The surface covered here lies on a rhodanese-related sulfurtransferase from Cyclobacteriaceae. It combines a helical face, where charged side chains flank small nonpolar ones, with neighbouring loops, one of which presents a phenylalanine. The binder is an antibody Fv, numbered sequentially along each chain.

Target sequence: MKNIFNNFSKAILLAFVFTFTLQINNASAQEEVKALTPDKFEKATKKSKKAVILDIRTPEEVADGHIEGAEFADFLGDDFEKEISTLDKKKTYYVYCRSAKRTIPATAKMKEMGFKKVFMLEGGLNNWIESGKSVIKPE

Starting Fv: VH: EVQLVESGPSLVKPSQTLSLTCSVTGDSVTNVYSNWIRKFPGNKLEFMGYISPSGSTYYKPSLKSRISITRDTSKNQYFLQLNSVTAEDTATYYCARPHPLYNSPNGPWHYWGQGTSVTVSS VL: DIQMTQTTSSLSASLGDGITISCRASQDVDVYLNWYQQKPDGTVKLLIYYIKFLASGVPSRFSGSGSGTDYSLTISNLEQEDIATYFCQQQYSEPPTFGGGTKLEIK

Predicted structure:
Amino acid sequence: MKNIFNNFSKAILLAFVFTFTLQINNASAQEEVKALTPDKFEKATKKSKKAVILDIRTPEEVADGHIEGAEFADFLGDDFEKEISTLDKKKTYYVYCRSAKRTIPATAKMKEMGFKKVFMLEGGLNNWIESGKSVIKPE
Amino acid sequence: EVQLVESGPSLVKPSQTLSLTCSVTGDSVTNVYSNWIRKFPGNKLEFMGYISPSGSTYYKPSLKSRISITRDTSKNQYFLQLNSVTAEDTATYYCARPHPLYNSPNGPWHYWGQGTSVTVSS
Amino acid sequence: DIQMTQTTSSLSASLGDGITISCRASQDVDVYLNWYQQKPDGTVKLLIYYIKFLASGVPSRFSGSGSGTDYSLTISNLEQEDIATYFCQQQYSEPPTFGGGTKLEIK
């Protein structure tokens, strides 16, 4: 009986979150940007030439190491929105920062600007490194 | 277009309970964090608390013993109840909420009601 | 709680001037810094969010900058409608907190 109520409550909570995303679809597709684990992020970006890895960290952070093949647009820079506006919005973007804190507002802004497919790296570059994934340094 | 309107009494006696309603139009109260914020005489702003999309609540610790935030999803309203008020609770009370794309706890709040002035006096 | 400090409580400036309002956090708040405008009639609106995004309807003469603990709101080409009190607000940790406000007057 309590397990039935707990399962029903968890199903309602999951359905609420799932219904929330479906309600956004009914109300103009205003859904949260999905976070991918490092494994899923790596797999998705290696399988498609249309995948764009976007590092939104500062130049100083990038100098300490970044994901190979990343393009750059400093979220804290004066020209972030201008730089993003020049990108091909039909491509799929895999966006990361150090801990994912900047990617939340950045990817929301990209969706608002009309980018079709945007994903973020769960836990940012910190999680990438902790998961044993490699980084490179710019020349 | 999302709109928020506060309603309730403008005068409350000390030791009584202040009860305010926020009426929301243009979006569901279950889609985003629903917040209460107040402005004291002297223009100091204070976040009071929120009710989340799932119905979980958070209250500023200094208010936690006296505050309750609830909602009625069928009326698309949420409520503030503040118990045992004193003159220090005299303020303009605002309801506020984020845009759905920026739905996170603690702000930003893209939509505000116009505010309702509440005086606590004998 | 994270303390937000606006050391300038009031400013006076002329129409057409540029001004900068400063905000300091007691610890790093990352990008979780917002600005609100309170008009003399008591209405409050979001002006800038996540340091630099302009809220809907906010003119481009408003801009935000900063990082870490130090943030600024800049208003160029001041207009009469800019008479207001400006508040910074951190959303980094609970409870969210506001600066003490900077009141702008046009002389």
């Amino acid at each position: 009986m309590k397990n039935i109520f707990n399962n029903f409550s968890k199903a309602i909570l999951l359905a609420f979150v799932f219904t929330f995303t479906l309600q956004i679809n009914n109300a103009s597709a205003q859904e949260e940007v999905k976070a991918l684990t490092p494994d899923k992020f790596e797999k998705a970006t290696k399988k498609s030439k249309k995948a764009v890895i976007l590092d939104i960290r500062t130049p100083e952070e990038v100098a300490d190491g970044h994901i190979e093949g990343a393009e750059f647009a400093d979220f804290l820079g004066d020209d972030f929105e201008k730089e993003i506006s020049t990108l091909d919005k039909k491509k799929t973007y895999y966006v990361y920062c150090r801990s994912a804190k900047r990617t939340i507002p950045a990817t929301a802004k990209m969706k608002e600007m009309g980018f079709k497919k945007v994903f973020m790296l769960e836990g940012g570059l910190n999680n990438w490194i902790e998961s044993g994934k490699s980084v490179i340094k710019p020349e | 277009e999302v709109q928020l309107v506060e309603s309730g009494p403008s005068l409350v006696k000390p030791s009584q309970t202040l009860s305010l309603t926020c009426s929301v139009t243009g979006d569901s109260v279950t889609n985003v964090y629903s917040n209460w914020i107040r402005k004291f005489p002297g223009n100091k702003l204070e976040f009071m608390g929120y009710i989340s999309p799932s119905g979980s609540t958070y209250y500023k610790p200094s208010l936690k013993s006296r505050i309750s935030i609830t909602r009625d999803t069928s009326k698309n309203q949420y409520f503030l109840q503040l118990n045992s008020v004193t003159a220090e609770d005299t303020a303009t009370y605002y309801c506020a909420r984020p845009h759905p794309l920026y739905n996170s706890p603690n702000g930003p709040w893209h939509y505000w009601g116009q505010g309702t002035s509440v005086t606590v006096s004998s | 709680d994270i303390q937000m400090t606006q050391t300038t409580s009031s400013l006076s400036a002329s129409l057409g001037d540029g001004i900068t309002i400063s905000c300091r956090a007691s610890q790093d708040v990352d990008v979780y810094l917002n600005w609100y405008q309170q008009k003399p009639d008591g209405t409050v609106k979001l002006l800038i969010y996540y340091i630099k995004f302009l809220a809907s309807g906010v003119p481009s003469r408003f801009s935000g900058s900063g990082s870490g603990t130090d943030y600024s709101l800049t208003i160029s080409n001041l207009e009469q409608e800019d008479i207001a009190t400006y508040f910074c607000q951190q959303q980094y940790s609970e409870p969210p907190t506001f600066g003490g406000g900077t009141k702008l007057e046009i002389k």

All structures and changes in binding come from a model's prediction of each variant's interface, and none is measured. Each variant is built on the running best and compared with it.

The first edit is light-chain F53L, in CDR-L2, where Phe53 rests against the target's Phe75, Glu81, Pro105 and Lys109. The variant is predicted to bind worse, so the starting design stays. Leucine keeps Phe75 and Glu81 but loses Pro105 and Lys109, suggesting that it is too small to span loop and helix. The pose shifts, trading light-chain hydrogen bonds to target Lys101 for a salt bridge from light-chain Asp30.

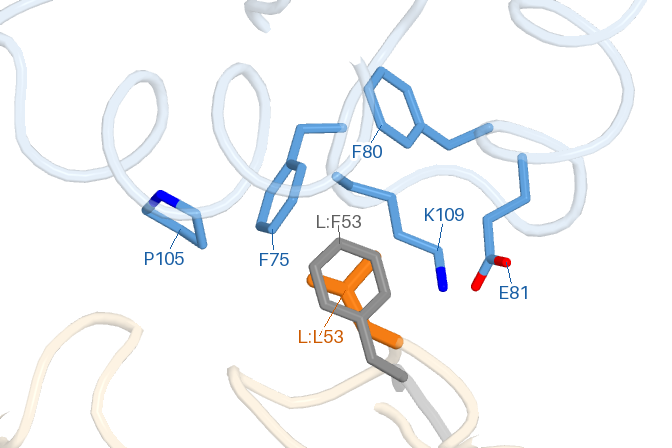
Light-chain F53L beside target Phe75, Pro105 and Lys109, with the old side chain gray, the new one orange and the target's residues blue. The close-ups each come from a single predicted structure, whose polar contacts are dashed; a bond that most other predictions lack is treated as absent in the text.

Heavy-chain P53S is paired with light-chain K52V. Pro53, in CDR-H2, has no lasting target contact, while Lys52, in CDR-L2, hydrogen-bonds to the backbone of target Phe75 and Gly77. Predicted binding is improved, and both edits enter the running best. Ser53 stays off the target, and Val52 packs against target Phe75 and Leu76. As the pose shifts, heavy-chain Tyr102 gains target Lys109, and light-chain Asp30 forms a salt bridge with target Lys101, which loses its hydrogen bonds to light-chain Tyr32 and Tyr92. Valine plausibly suits the nonpolar patch, though neither edit is tested alone.

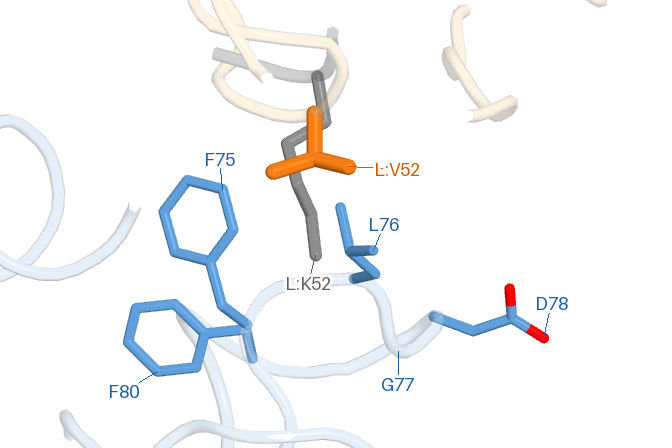
Light-chain K52V beside target Phe75, Leu76 and Gly77.

The next variant combines heavy-chain Y102F with light-chain V52K. Tyr102, in CDR-H3, lies against target Ala108 and Lys109 and hydrogen-bonds to Glu112 and the Lys109 backbone; Val52 sits on target Phe75 and Leu76. This pair is predicted to bind far worse and is dropped. Phe102 retains the packing but, lacking a hydroxyl, loses the hydrogen bonds, while Lys52 returns to its backbone partners. Either the missing hydroxyl or the lost valine packing could be responsible, or both.

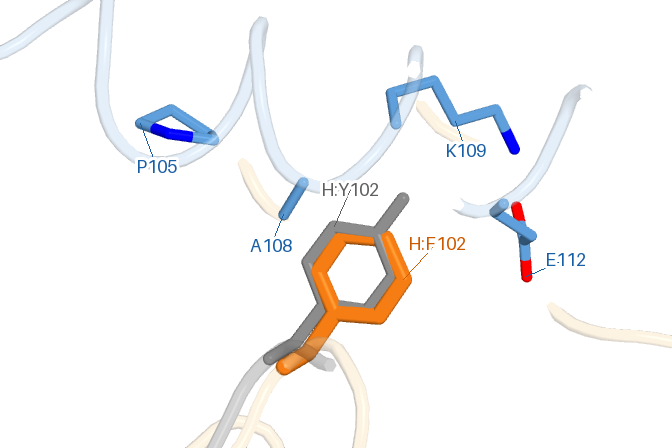
Heavy-chain Y102F beside target Ala108, Lys109 and Glu112.

Heavy-chain L101S changes a CDR-H3 leucine that packs against target Lys111 and Glu112. Predicted binding is reduced, and leucine stays. Serine only grazes target Gln30, Ala108 and Glu112, although heavy-chain Tyr102 gains packing on Glu112. Long charged side chains have nonpolar stems, and serine is probably too short and polar to cover them.

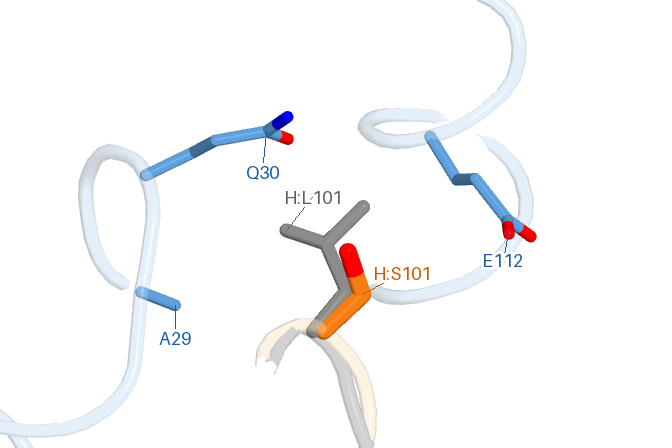
Heavy-chain L101S near target Gln30 and Glu112, with the old binder superimposed on the new pose.

Heavy-chain L101F replaces the same leucine on target Lys111 and Glu112, together with light-chain L33F at a CDR-L1 position with no persistent target contact. The variant is predicted to bind better and becomes the running best. Phe101 packs against target Gln30 and Glu112, while Phe33 remains off the target. Heavy-chain Tyr102 adds packing on target Glu112, and light-chain Val31 reaches target Pro105. A broad ring may fill the space between loop and helix, but an indirect effect of L33F cannot be excluded.

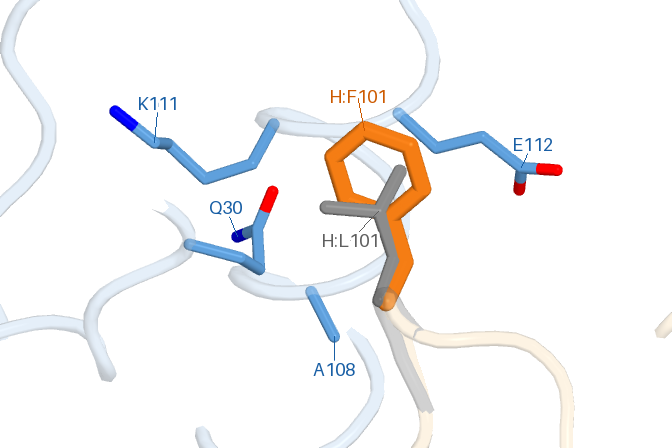
Heavy-chain L101F near target Gln30, Lys111 and Glu112, with the old binder superimposed on the new pose.

Heavy-chain F101N comes with light-chain Y92M. Phe101 contacts target Gln30 and Glu112, whereas Tyr92, in CDR-L3, no longer has a steady partner. Predicted binding falls, and neither edit is kept. Asn101 merely brushes target Gln30, Ala108 and Glu112, and Met92 hardly reaches target Lys101. The pose moves, and light-chain Val31 loses target Pro105. The result resembles that of serine at heavy-chain 101, though Y92M may contribute.

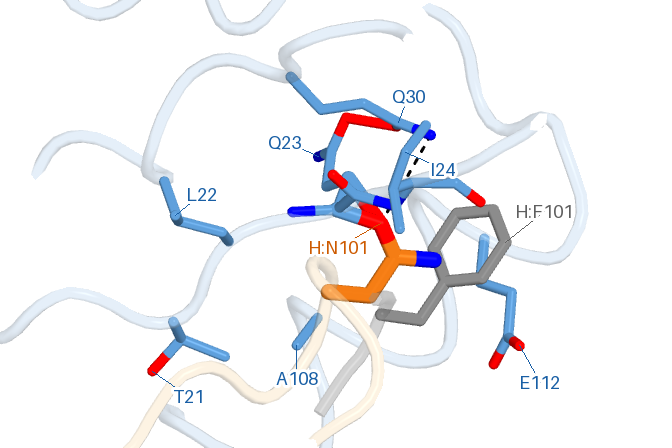
Heavy-chain F101N near target Gln30, Ala108 and Glu112.

Light-chain Y32F removes the hydroxyl from a CDR-L1 tyrosine that now only skims target Lys101 and Ile104. With this single edit the Fv is predicted to bind better, and it is carried forward. Phe32 packs against target Lys101. The tyrosine's earlier hydrogen bond is already gone in this pose, so a plain ring probably settles more easily along the lysine's hydrocarbon stem.

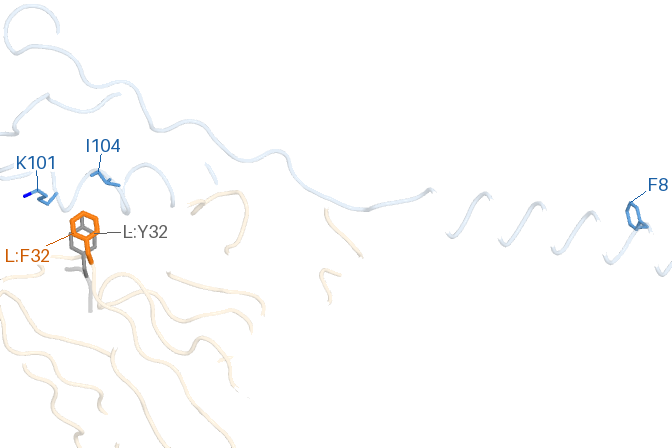
Light-chain Y32F beside target Lys101 and Ile104.

Light-chain Y50W enlarges a CDR-L2 ring that sits on target Pro105. Predicted binding is greatly reduced, so tyrosine remains. The model cannot place this variant reliably, leaving no new contacts to interpret. Aromatic rings pack well against proline, but the larger indole may not fit here.

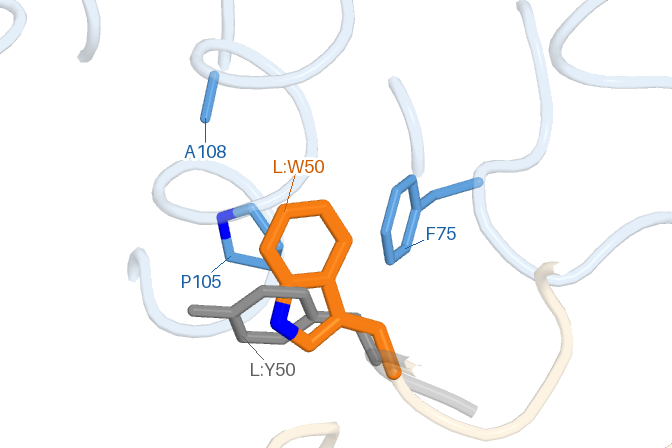
Light-chain Y50W near target Phe75, Pro105 and Ala108.

Heavy-chain P100S alters a CDR-H3 proline that touches target Ala27 and shares a backbone hydrogen bond with target Gln30. Predicted binding is essentially unchanged, and the running best stands. Serine holds no steady contact, which suggests that the proline's interactions with this loop contribute little.

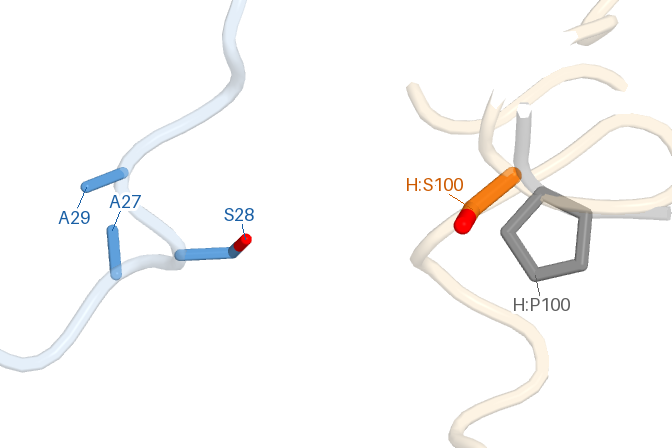
Heavy-chain P100S near target Ala27, Ser28 and Ala29.

In CDR-H1, heavy-chain N31M replaces an asparagine that hydrogen-bonds to the backbone of target Ala27 and Ala29 and packs against Ser28 and Ala29. The variant is predicted to bind about as well and is not adopted. The pose shifts, with methionine only glancing off target Gln30. Bonds to a possibly flexible loop may be worth little more than the bonds to water they replace.

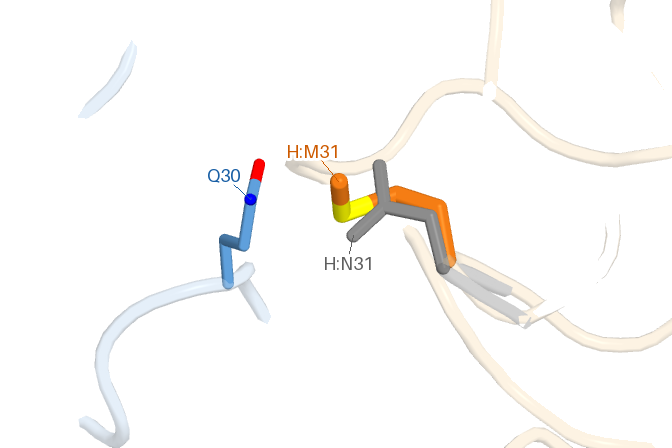
Heavy-chain N31M near target Gln30, with the old binder superimposed on the new pose.

Heavy-chain G26L adds a side chain to a CDR-H1 glycine in faint contact with target Ile24, Asn25 and Asn26. Predicted binding holds about level, and glycine is retained. Leucine finds no lasting partner, so the added bulk apparently has nothing to fill.

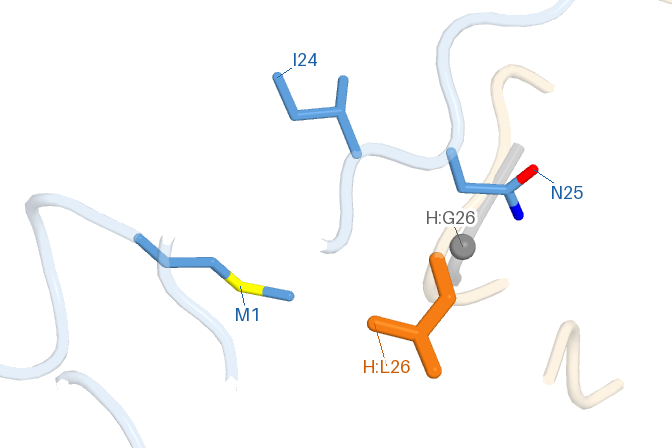
Heavy-chain G26L near target Ile24 and Asn25.

Heavy-chain F101R puts a positive charge in place of the ring that, in the running best, contacts target Gln30, Lys111 and Glu112. The variant is predicted to bind worse and is set aside. In a shifted pose, arginine packs only against Glu112, and no salt bridge appears despite the opposite charges. As with serine and asparagine, the likely shortfall is nonpolar surface.

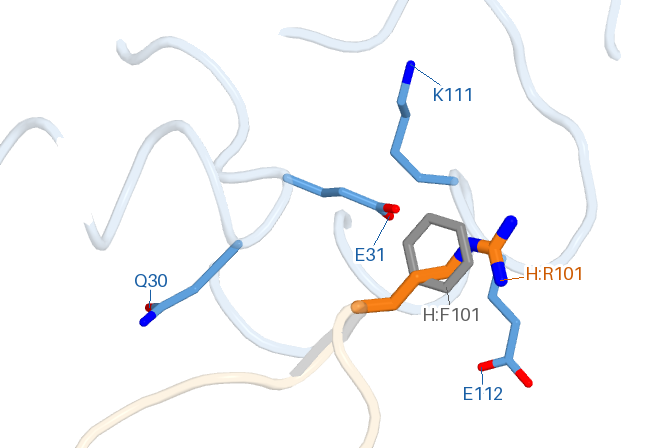
Heavy-chain F101R near target Gln30, Lys111 and Glu112, with the old binder superimposed on the new pose.

Heavy-chain D27N is combined with light-chain F53R. Asp27, in CDR-H1, touches and hydrogen-bonds to target Asn26, while Phe53 nestles among target Phe75, Phe80, Pro105 and Lys109. Predicted binding drops sharply, and both edits are discarded. No trustworthy pose emerges. Arginine would bring charge into a largely hydrophobic site beside a lysine, making it the likelier cause, but this variant does not separate the edits.

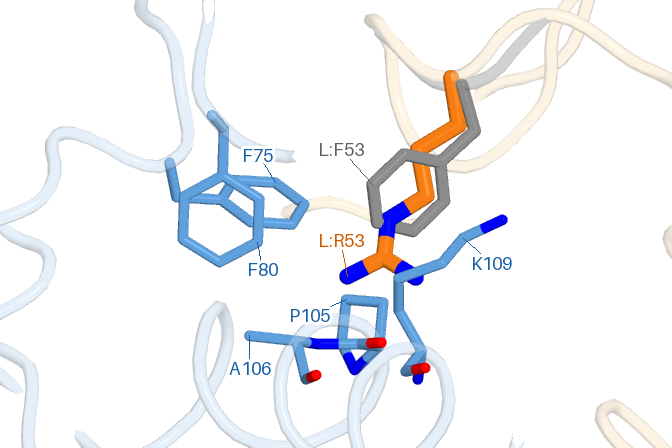
Light-chain F53R near target Phe75, Phe80, Pro105 and Lys109, with the variant superimposed on the earlier design's pose.

Heavy-chain Y102R replaces the tyrosine that packs along target Ala108, Lys109 and Glu112 and hydrogen-bonds to Lys109 and Glu112. The Fv is predicted to bind much worse, so Tyr102 stays. The resulting pose is too uncertain to read. Arginine could in principle pair with Glu112, but it probably cannot reproduce a rigid ring holding a hydroxyl in place, and target Lys109 may repel it.

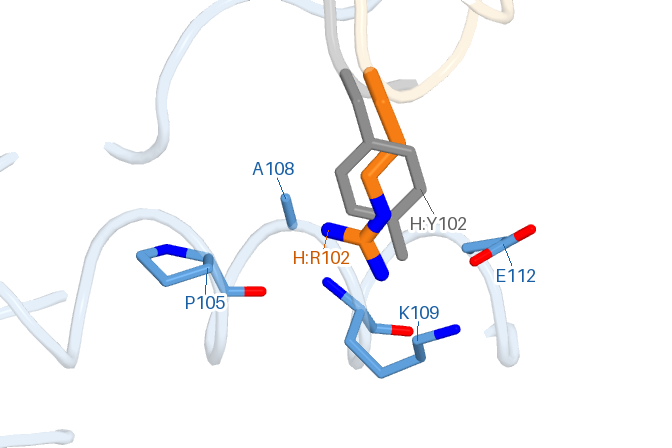
Heavy-chain Y102R near target Ala108, Lys109 and Glu112, with the variant superimposed on the earlier design's pose.

Heavy-chain D27P and S28A change adjacent CDR-H1 residues. Asp27 contacts and hydrogen-bonds to target Asn26, and Ser28 has no regular partner. Predicted binding is about the same, and the pair is not carried forward. Pro27 loses the contact, and Ala28 just grazes target Ala27. Asp27 thus seems dispensable, which further points to F53R as the cause of the earlier predicted loss.

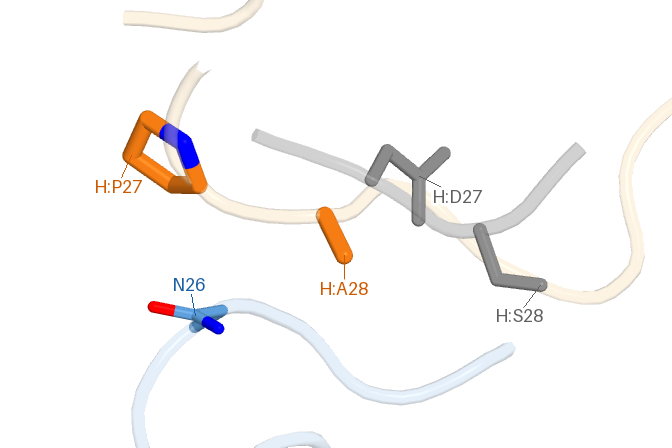
Heavy-chain D27P and S28A near target Asn26, with the old binder superimposed on the new pose.

The overall best design carries heavy-chain P53S and L101F with light-chain Y32F, L33F and K52V. It is predicted to bind far better than the start, and its interface is modelled with confidence.

Final Fv: VH: EVQLVESGPSLVKPSQTLSLTCSVTGDSVTNVYSNWIRKFPGNKLEFMGYISSSGSTYYKPSLKSRISITRDTSKNQYFLQLNSVTAEDTATYYCARPHPFYNSPNGPWHYWGQGTSVTVSS VL: DIQMTQTTSSLSASLGDGITISCRASQDVDVFFNWYQQKPDGTVKLLIYYIVFLASGVPSRFSGSGSGTDYSLTISNLEQEDIATYFCQQQYSEPPTFGGGTKLEIK

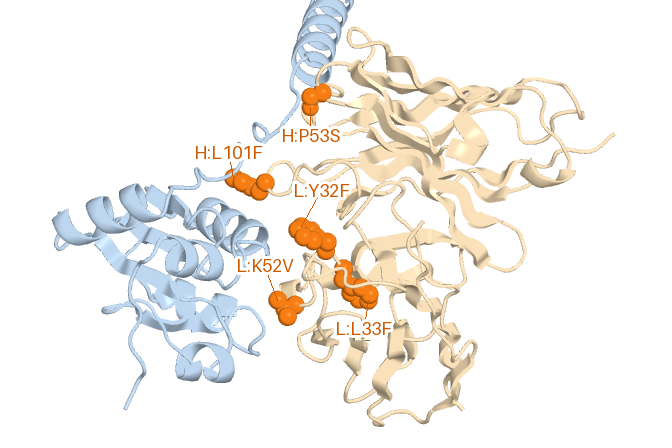
The whole final complex, with the target pale blue, the binder pale orange and the side chains that differ from the start as orange spheres.

For this target, the predictions favor aromatic packing along the helix from Lys101 to Glu112 and on the adjoining Phe75 patch. In the heavy chain, they favor a large hydrophobic residue at 101, against target Gln30, Lys111 and Glu112, and tyrosine at 102, where the ring packs and hydrogen bonds reach target Lys109 and Glu112. In the light chain, they favor phenylalanine at 32 on target Lys101, tyrosine at 50 on Pro105, and phenylalanine at 53 bridging Phe75 and the helix. Valine at light-chain 52 appears to suit target Phe75 and Leu76, although that evidence, like the case for phenylalanine over leucine at heavy-chain 101 and for the Tyr102 hydroxyl, comes from paired edits.

The predictions argue against small polar residues at heavy-chain 101, arginine at heavy-chain 101 or 102, tryptophan at light-chain 50, and leucine or probably arginine at light-chain 53. Contacts from CDR-H1 and heavy-chain Pro100 to the target loop from Ile24 to Gln30 can be altered with little predicted effect.